Researcher: The target is beta-hydroxyacyl-ACP dehydratase from Fictibacillus: MKLGEHFPKPWCLIDEFFGMNTSNRIESSKLISNSDFFLLGHFKNYSVYPGILMIEGMKQTLILADRQQLIQLKSYSLRDIQSRFLKPLIPGSTIRYSLVREERDGQLFFKGTGEVDGSIVVRVKLIYQKE

The starting minibinder is: MSSIVEEIMKELEELFGMSEEEIKEEAEKELEKAIKKGKKIIRVRQEYKNKNGKIVPVEFDMFESDDDDDNFNFNFAHRLEALILAIKALQQ

A model of the two together, with the target as the first chain:
């Protein structure tokens, strides 16, 4: 069995996209459900949404923002991802992603958070280089 | 080894027909193919706060996705390997 033949395309890892708010934060959300492919360890006392999928959700949020011309990523490539995962996610939670564009010394990056019920569960920095 | 890790590895084997070793091998093949295509490498550095409050670092490389779509299947083994590393870090 080939790995690729078992996963339908495209994977949408956000449920809602809210665009850019008045504080220049790009926001989206994802309901974590038991039907997500990567909820492993769903035996009765342990189910965890993988951190790498949270990062993909943030990347998709930026892709949608770029497609809506709220940001411009066409001349940039993602080179470095730094993240800290502070709390596990369980099914039934809604995670809200929020990303802010920053530029320092000509380098573009986005600082992102994922929040559940007012608590930060993940922090991410997505670092881009101009092509 | 934590029984949670063993249970997760069993689920992966049942769902995908691959052991942890096979997943690692497939991820290496994905990376080699990406390098031969000239794809740029993305460095990923993660930190996990484990059950004891200790910060456990995890590092790995990914490669950029094709422009027309995000080919999740092309990167699939890397994503599974990252998941395994995360679970092991959380259980340290």
């Amino acid at each position: 069995m080939k790995l690729g033949e078992h996963f339908p395309k495209p994977w949408c890892l956000i449920d809602e996209f809210f665009g850019m708010n008045t504080s220049n934060r790009i926001e989206s959300s994802k309901l974590i459900s038991n039907s997500d492919f990567f909820l492993l360890g769903h035996f009765k006392n342990y189910s965890v949404y993988p951190g790498i999928l949270m990062i993909e959700g943030m990347k998709q949020t930026l892709i949608l923002a770029d497609r809506q011309q709220l940001i411009q990523l066409k001349s940039y490539s993602l080179r470095d991802i730094q993240s800290r995962f502070l709390k596990p996610l369980i099914p039934g939670s809604t995670i809200r992603y929020s990303l802010v564009r920053e530029e320092r010394d000509g380098q573009l990056f986005f600082k992102g958070t994922g929040e559940v019920d007012g608590s930060i569960v993940v922090r991410v920095k997505l670092i881009y280089q101009k092509e | 080894m934590s029984s949670i890790v063993e249970e997760i590895m069993k689920e992966l084997e049942e769902l995908f027909g691959m052991s942890e070793e096979e997943i690692k091998e497939e991820a290496e093949k994905e990376l080699e193919k990406a390098i031969k295509k000239g794809k740029k490498i993305i460095r990923v550095r993660q930190e996990y706060k484990n059950k004891n409050g200790k910060i456990v670092p995890v590092e790995f490389d990914m490669f950029e996705s094709d422009d027309d779509d995000d080919n999740f299947n092309f990167n699939f083994a890397h994503r599974l390997e990252a998941l395994i590393l995360a679970i092991k870090a959380l259980q340290q």

Modeller: All structures and binding effects here are computed predictions, not measurements.

Researcher: The first trial changes binder Phe16 to Asn, Glu47 to Lys, Lys49 to Ser and Glu64 to Phe. Improvement or regression?

Modeller: A large predicted regression, with no reliable pose. Phe16 originally rests against target Leu3, while Glu47 and Glu64 form salt bridges with target Arg84 and Arg79. Removing those acids, and placing lysine beside arginine, plausibly spoils the charge match.

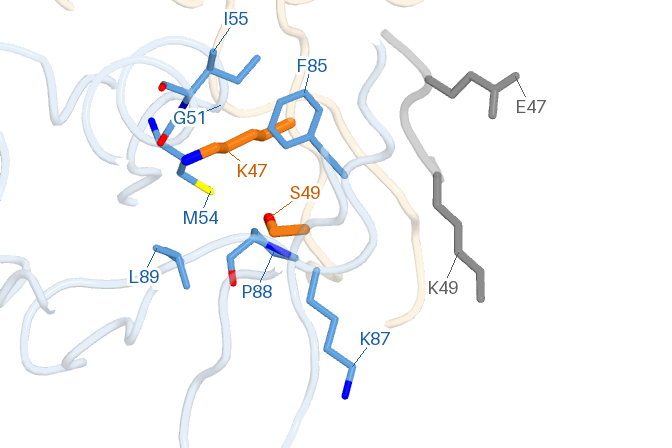
Glu47 to Lys and Lys49 to Ser, overlaid on the earlier pose near target Phe85 and Lys87, with old side chains gray, new ones orange and target residues blue. Dashes in these pictures mark polar contacts in a single prediction; some don't hold up in repeat predictions, and the text doesn't count them.

Researcher: What's the verdict on Glu11 to His, Lys40 to Met, Ile41 to Val and Leu83 to Phe?

Modeller: No real predicted change, so the start remains the working design. The pose shifts, but position 11 still meets target Phe43, 40 and marginally 41 meet target Arg79, and 83 meets target Leu40 and Pro50. That nonpolar patch seems to accept either leucine or a ring.

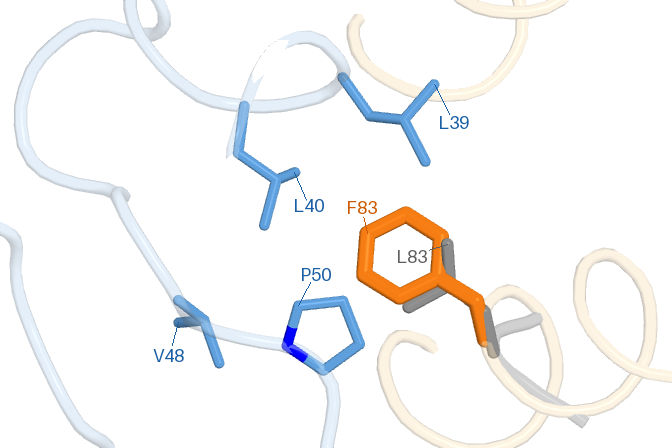
Leu83 to Phe beside target Leu40 and Pro50.

Researcher: What's the outcome of Gln46 to Lys and Tyr48 to Gln?

Modeller: A large reduction in predicted binding, without a dependable pose. Both original side chains lie against target Phe85. Adding a charge and removing an aromatic neighbour probably suits that hydrophobic ring poorly.

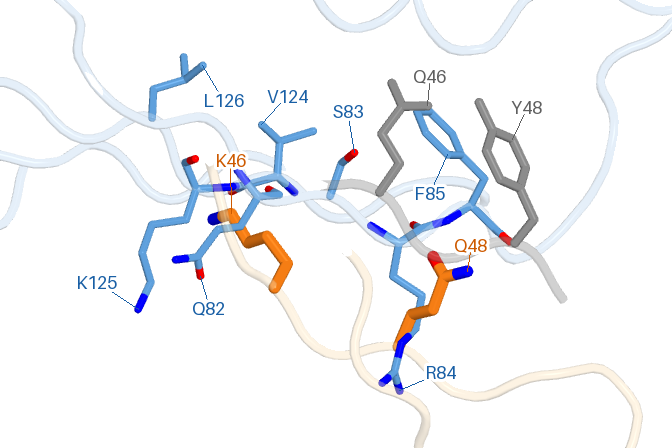
Gln46 to Lys and Tyr48 to Gln, overlaid on the earlier pose near target Ser83 and Phe85.

Researcher: Could Leu12 to Thr, Ile42 to His, Met62 to Ile and Arg79 to His give a tighter hold?

Modeller: No, a far looser predicted hold, with no convincing placement. Ile42 normally nestles against target Leu78, Arg79 and Ile81, where polar histidine may fit badly. Binder Arg79's salt bridge to target Glu56 is also at stake, while Leu12 and Met62 only graze the target.

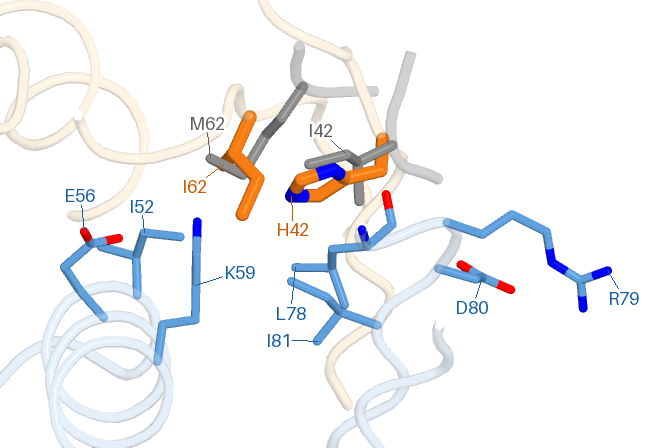
Ile42 to His and Met62 to Ile near target Ile52, Leu78 and Ile81.

Researcher: Briefly: Arg43 to Lys with Phe76 to Leu?

Modeller: No appreciable predicted effect, so neither is kept. Position 43 stops packing against target Asp80 but retains its backbone hydrogen bonds to target Arg79 and Ile81, which need no particular side chain. Leu76 loses the contact with target Phe7, and binder Lys40 gains a salt bridge to target Glu131, perhaps compensating.

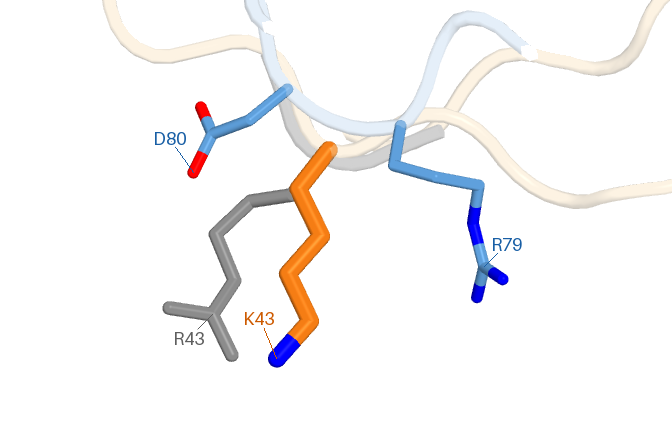
Arg43 to Lys beside target Arg79 and Asp80.

Researcher: Leu15 to Met, Glu47 to Tyr, Phe76 to Tyr and Leu83 to Lys: tighter, looser or the same?

Modeller: Far looser in the prediction, and no trustworthy pose emerges. Tyr47 cannot replace glutamate's salt bridge to target Arg84, and Lys83 brings charge to where leucine covers target Leu40 and Pro50. Either could hurt, though the substitutions aren't separated.

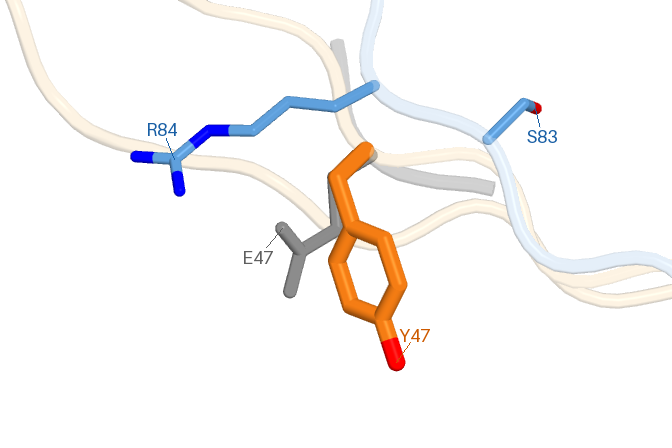
Glu47 to Tyr beside target Ser83 and Arg84.

Researcher: Is Lys40 to Asn with Asn75 to Phe an improvement or a regression?

Modeller: A predicted improvement, and both enter the working design. Where Lys40 leans on the like-charged target Arg79, neutral Asn40 hydrogen-bonds to the backbone of target Leu78. Position 75, previously without a steady partner, now brushes target Trp11, and binder Glu64 gains a salt bridge to target Lys59. Any of these could contribute.

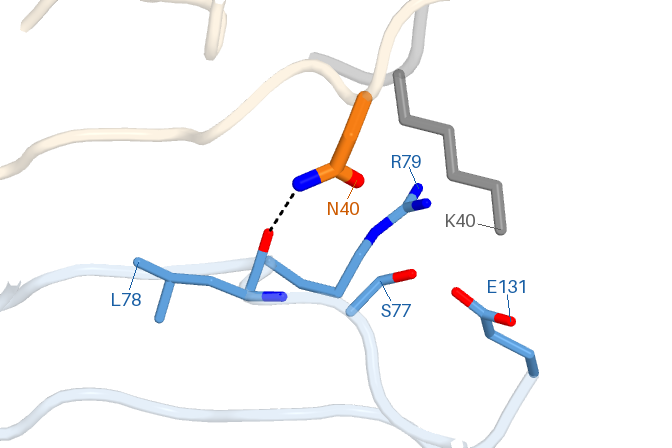
Lys40 to Asn near target Leu78 and Arg79.

Researcher: What's the verdict on Arg43 to Thr and Met62 to Phe?

Modeller: Unfavorable: weaker predicted binding. Thr43 keeps the backbone pairing. Met62 lightly touches target Ile52, Glu56 and Lys59, whereas Phe62 reaches only Lys59. A rigid ring may fit less well, but such small contact changes don't settle the cause.

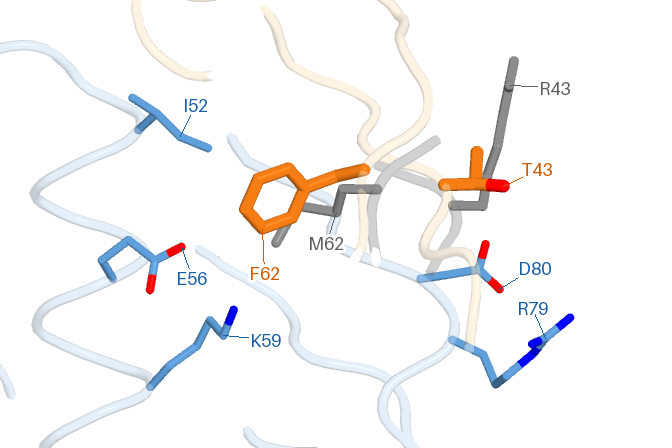
Arg43 to Thr and Met62 to Phe near target Ile52, Lys59 and Arg79.

Researcher: What comes of Gln46 to Trp, Met62 to His, Arg79 to Asp and Ala82 to Gly?

Modeller: A large predicted reduction, leaving the pose uncertain. Asp79 would face target Glu56 with a like charge instead of a salt bridge. Gly82 lacks the methyl that meets target Ile52, and Trp46 may crowd target Phe85. No single cause can be picked out.

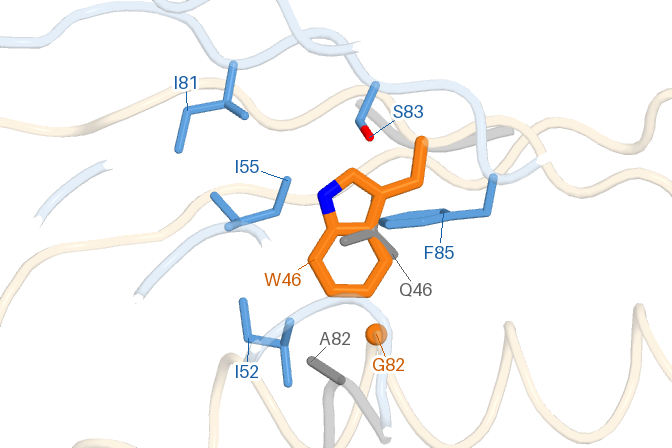
Gln46 to Trp and Ala82 to Gly near target Ile52 and Phe85.

Researcher: Could Met62 to Asp and Glu64 to Ile tighten the hold?

Modeller: No, the modelled hold is far looser. Asp62 takes over Glu64's salt bridge to target Lys59 but sits near target Glu56, which probably repels it. Ile64 meets target Leu78, the pose shifts, and binder Ala82 leaves target Ile52. A new salt bridge needs judging alongside its neighbouring charges.

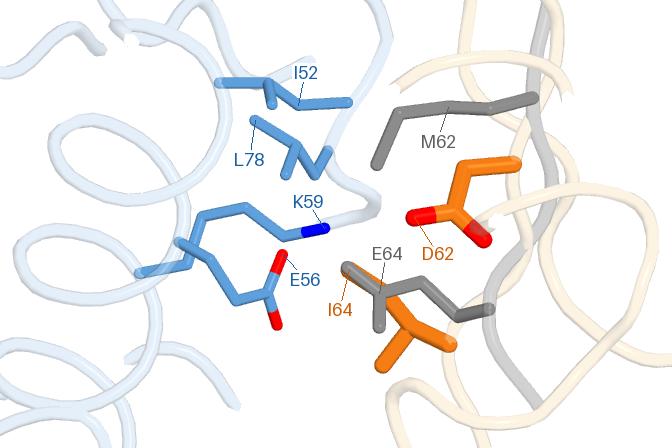
Met62 to Asp and Glu64 to Ile near target Glu56, Lys59 and Leu78.

Researcher: Briefly: Phe72 to Tyr with Leu83 to His?

Modeller: They improve predicted binding and join the working design. Tyr72 settles against target Pro10, where phenylalanine has no lasting contact, and His83 keeps leucine's contact with target Pro50. Rings often stack well on proline, which may help at either site.

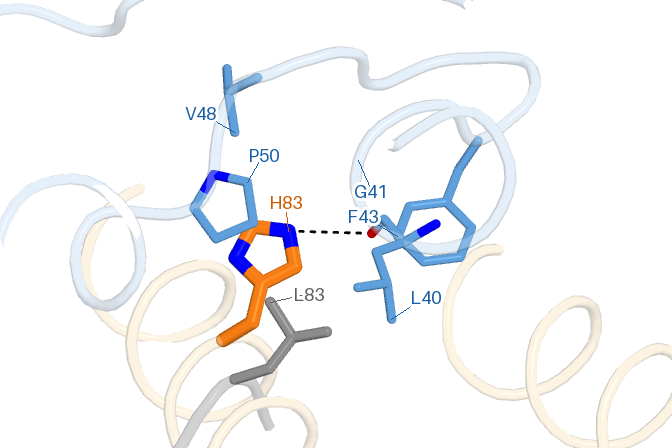
Leu83 to His near target Phe43 and Pro50.

Researcher: Leu15 to His and Arg79 to Leu: tighter, looser or the same?

Modeller: About the same by prediction, so neither is adopted. His15 just skims target Phe37. Leu79 gives up the salt bridge to target Glu56, but avoids the like charge of target Lys59, keeps target Ile52 and adds target Trp11. Hydrophobic packing may offset the lost bridge.

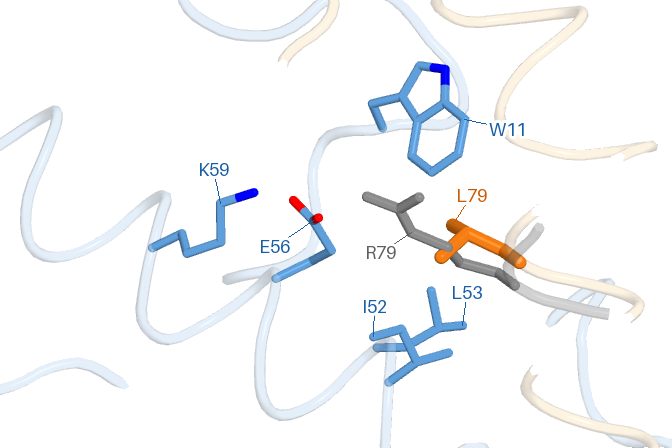
Binder Arg79 to Leu among target Trp11, Ile52, Glu56 and Lys59.

Researcher: Are Glu7 to Gln, Glu11 to Arg, Leu15 to Tyr and Tyr48 to Arg an improvement or a regression?

Modeller: A large predicted regression, with no credible pose. In the working design, Glu7 hydrogen-bonds to target Asn45, Glu11 meets target Phe43 and the backbone of Lys44, and Tyr48 covers target Phe85. Arginines could disrupt both regions, and this again pairs losing Tyr48 with a steep decline.

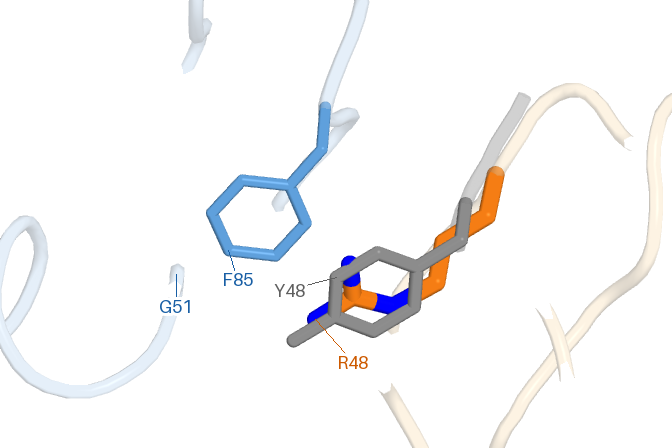
Tyr48 to Arg near target Gly51 and Phe85.

Researcher: What's the verdict on Lys49 to Met and Ala82 to Phe?

Modeller: Unfavorable: weaker computed binding. Met49 preserves the backbone bond to target Phe85 and the packing against target Leu86. Phe82 loses alanine's contact with target Ile52, so I suspect the ring is too large for that spot.

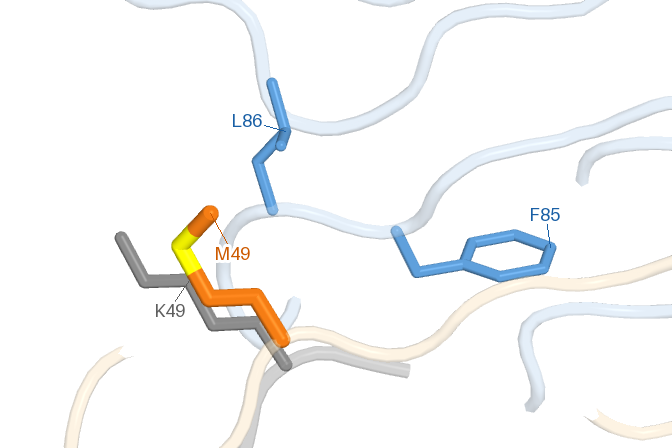
Lys49 to Met beside target Phe85 and Leu86.

Researcher: What's the outcome of Tyr72 to Met and Ala82 to Arg?

Modeller: A large predicted reduction. Met72 lets go of target Pro10, Arg82 lets go of target Ile52, and neither finds another steady partner. That fits a preference for tyrosine at 72 and a small nonpolar residue at 82.

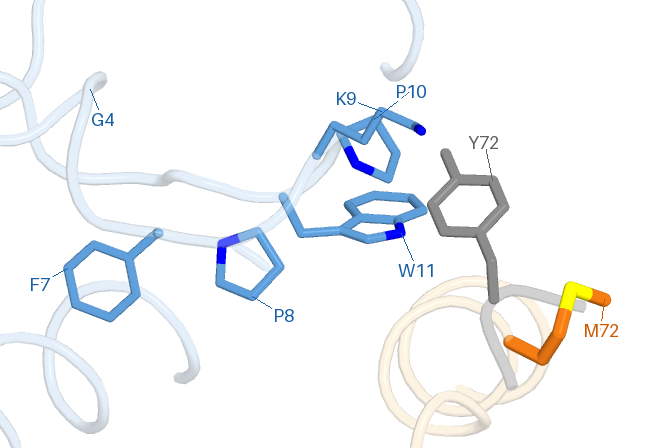
Tyr72 to Met near target Pro10 and Trp11.

Researcher: Could binder Leu15 to Lys, Arg43 to Lys, Lys49 to Leu and Ile55 to Met give a tighter hold?

Modeller: Yes, a tighter predicted hold, and all are carried forward. Lys15 hydrogen-bonds to the backbone of target Phe38, which leucine's side chain cannot do. Met55 lies against target Arg84, which isoleucine only grazes, although binder Glu47 loses its packing there. Positions 43 and 49 keep their contacts, so 15 and 55 are the likelier, unproven, contributors.

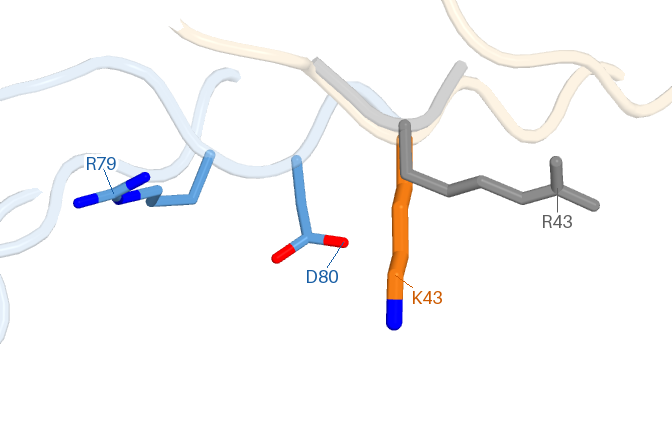
Arg43 to Lys next to target Arg79 and Asp80.

Researcher: Which design is best overall?

Modeller: That working design, with a confident modelled interface and far better predicted binding than the start: MSSIVEEIMKELEEKFGMSEEEIKEEAEKELEKAIKKGKNIIKVRQEYLNKNGKMVPVEFDMFESDDDDDNYNFFFAHRLEAHILAIKALQQ

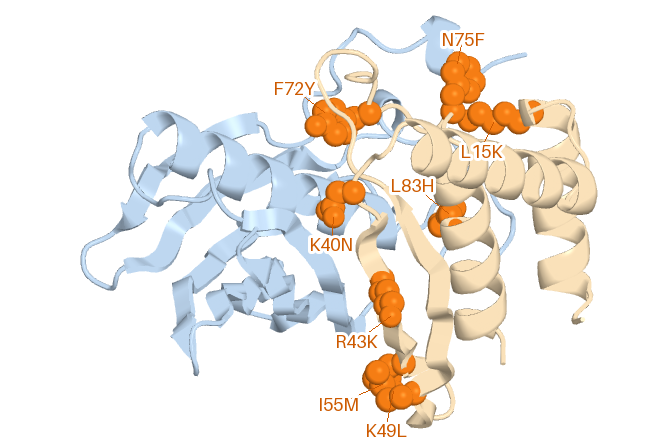
The final complex, with the target pale blue, the binder pale orange and side chains that differ from the start as orange spheres.

Researcher: What does this target want from a binder?

Modeller: The predictions favor a strand whose backbone, at binder positions 43, 45, 47 and 49, pairs with the target's from Arg79 to Phe85. Along it, they favor hydrophobic Ile42 and Val44 against target Ile81, Gln46 and aromatic Tyr48 against target Phe85, and complementary charges: Arg45 for target Asp80 and Glu47 for target Arg84.

Around that strand, they favor Phe60 and small Ala82 against target Ile52, a ring or leucine at 83 against target Pro50, hydrogen-bond donors at 15 and 40, and flexible methionine at 55. Tyr72 may help, though its contact isn't steady in the final complex.

Because substitutions come in groups, the warnings are inferences: avoid losing Glu47 or Tyr48, enlarging Ala82, or placing an acid near target Glu56.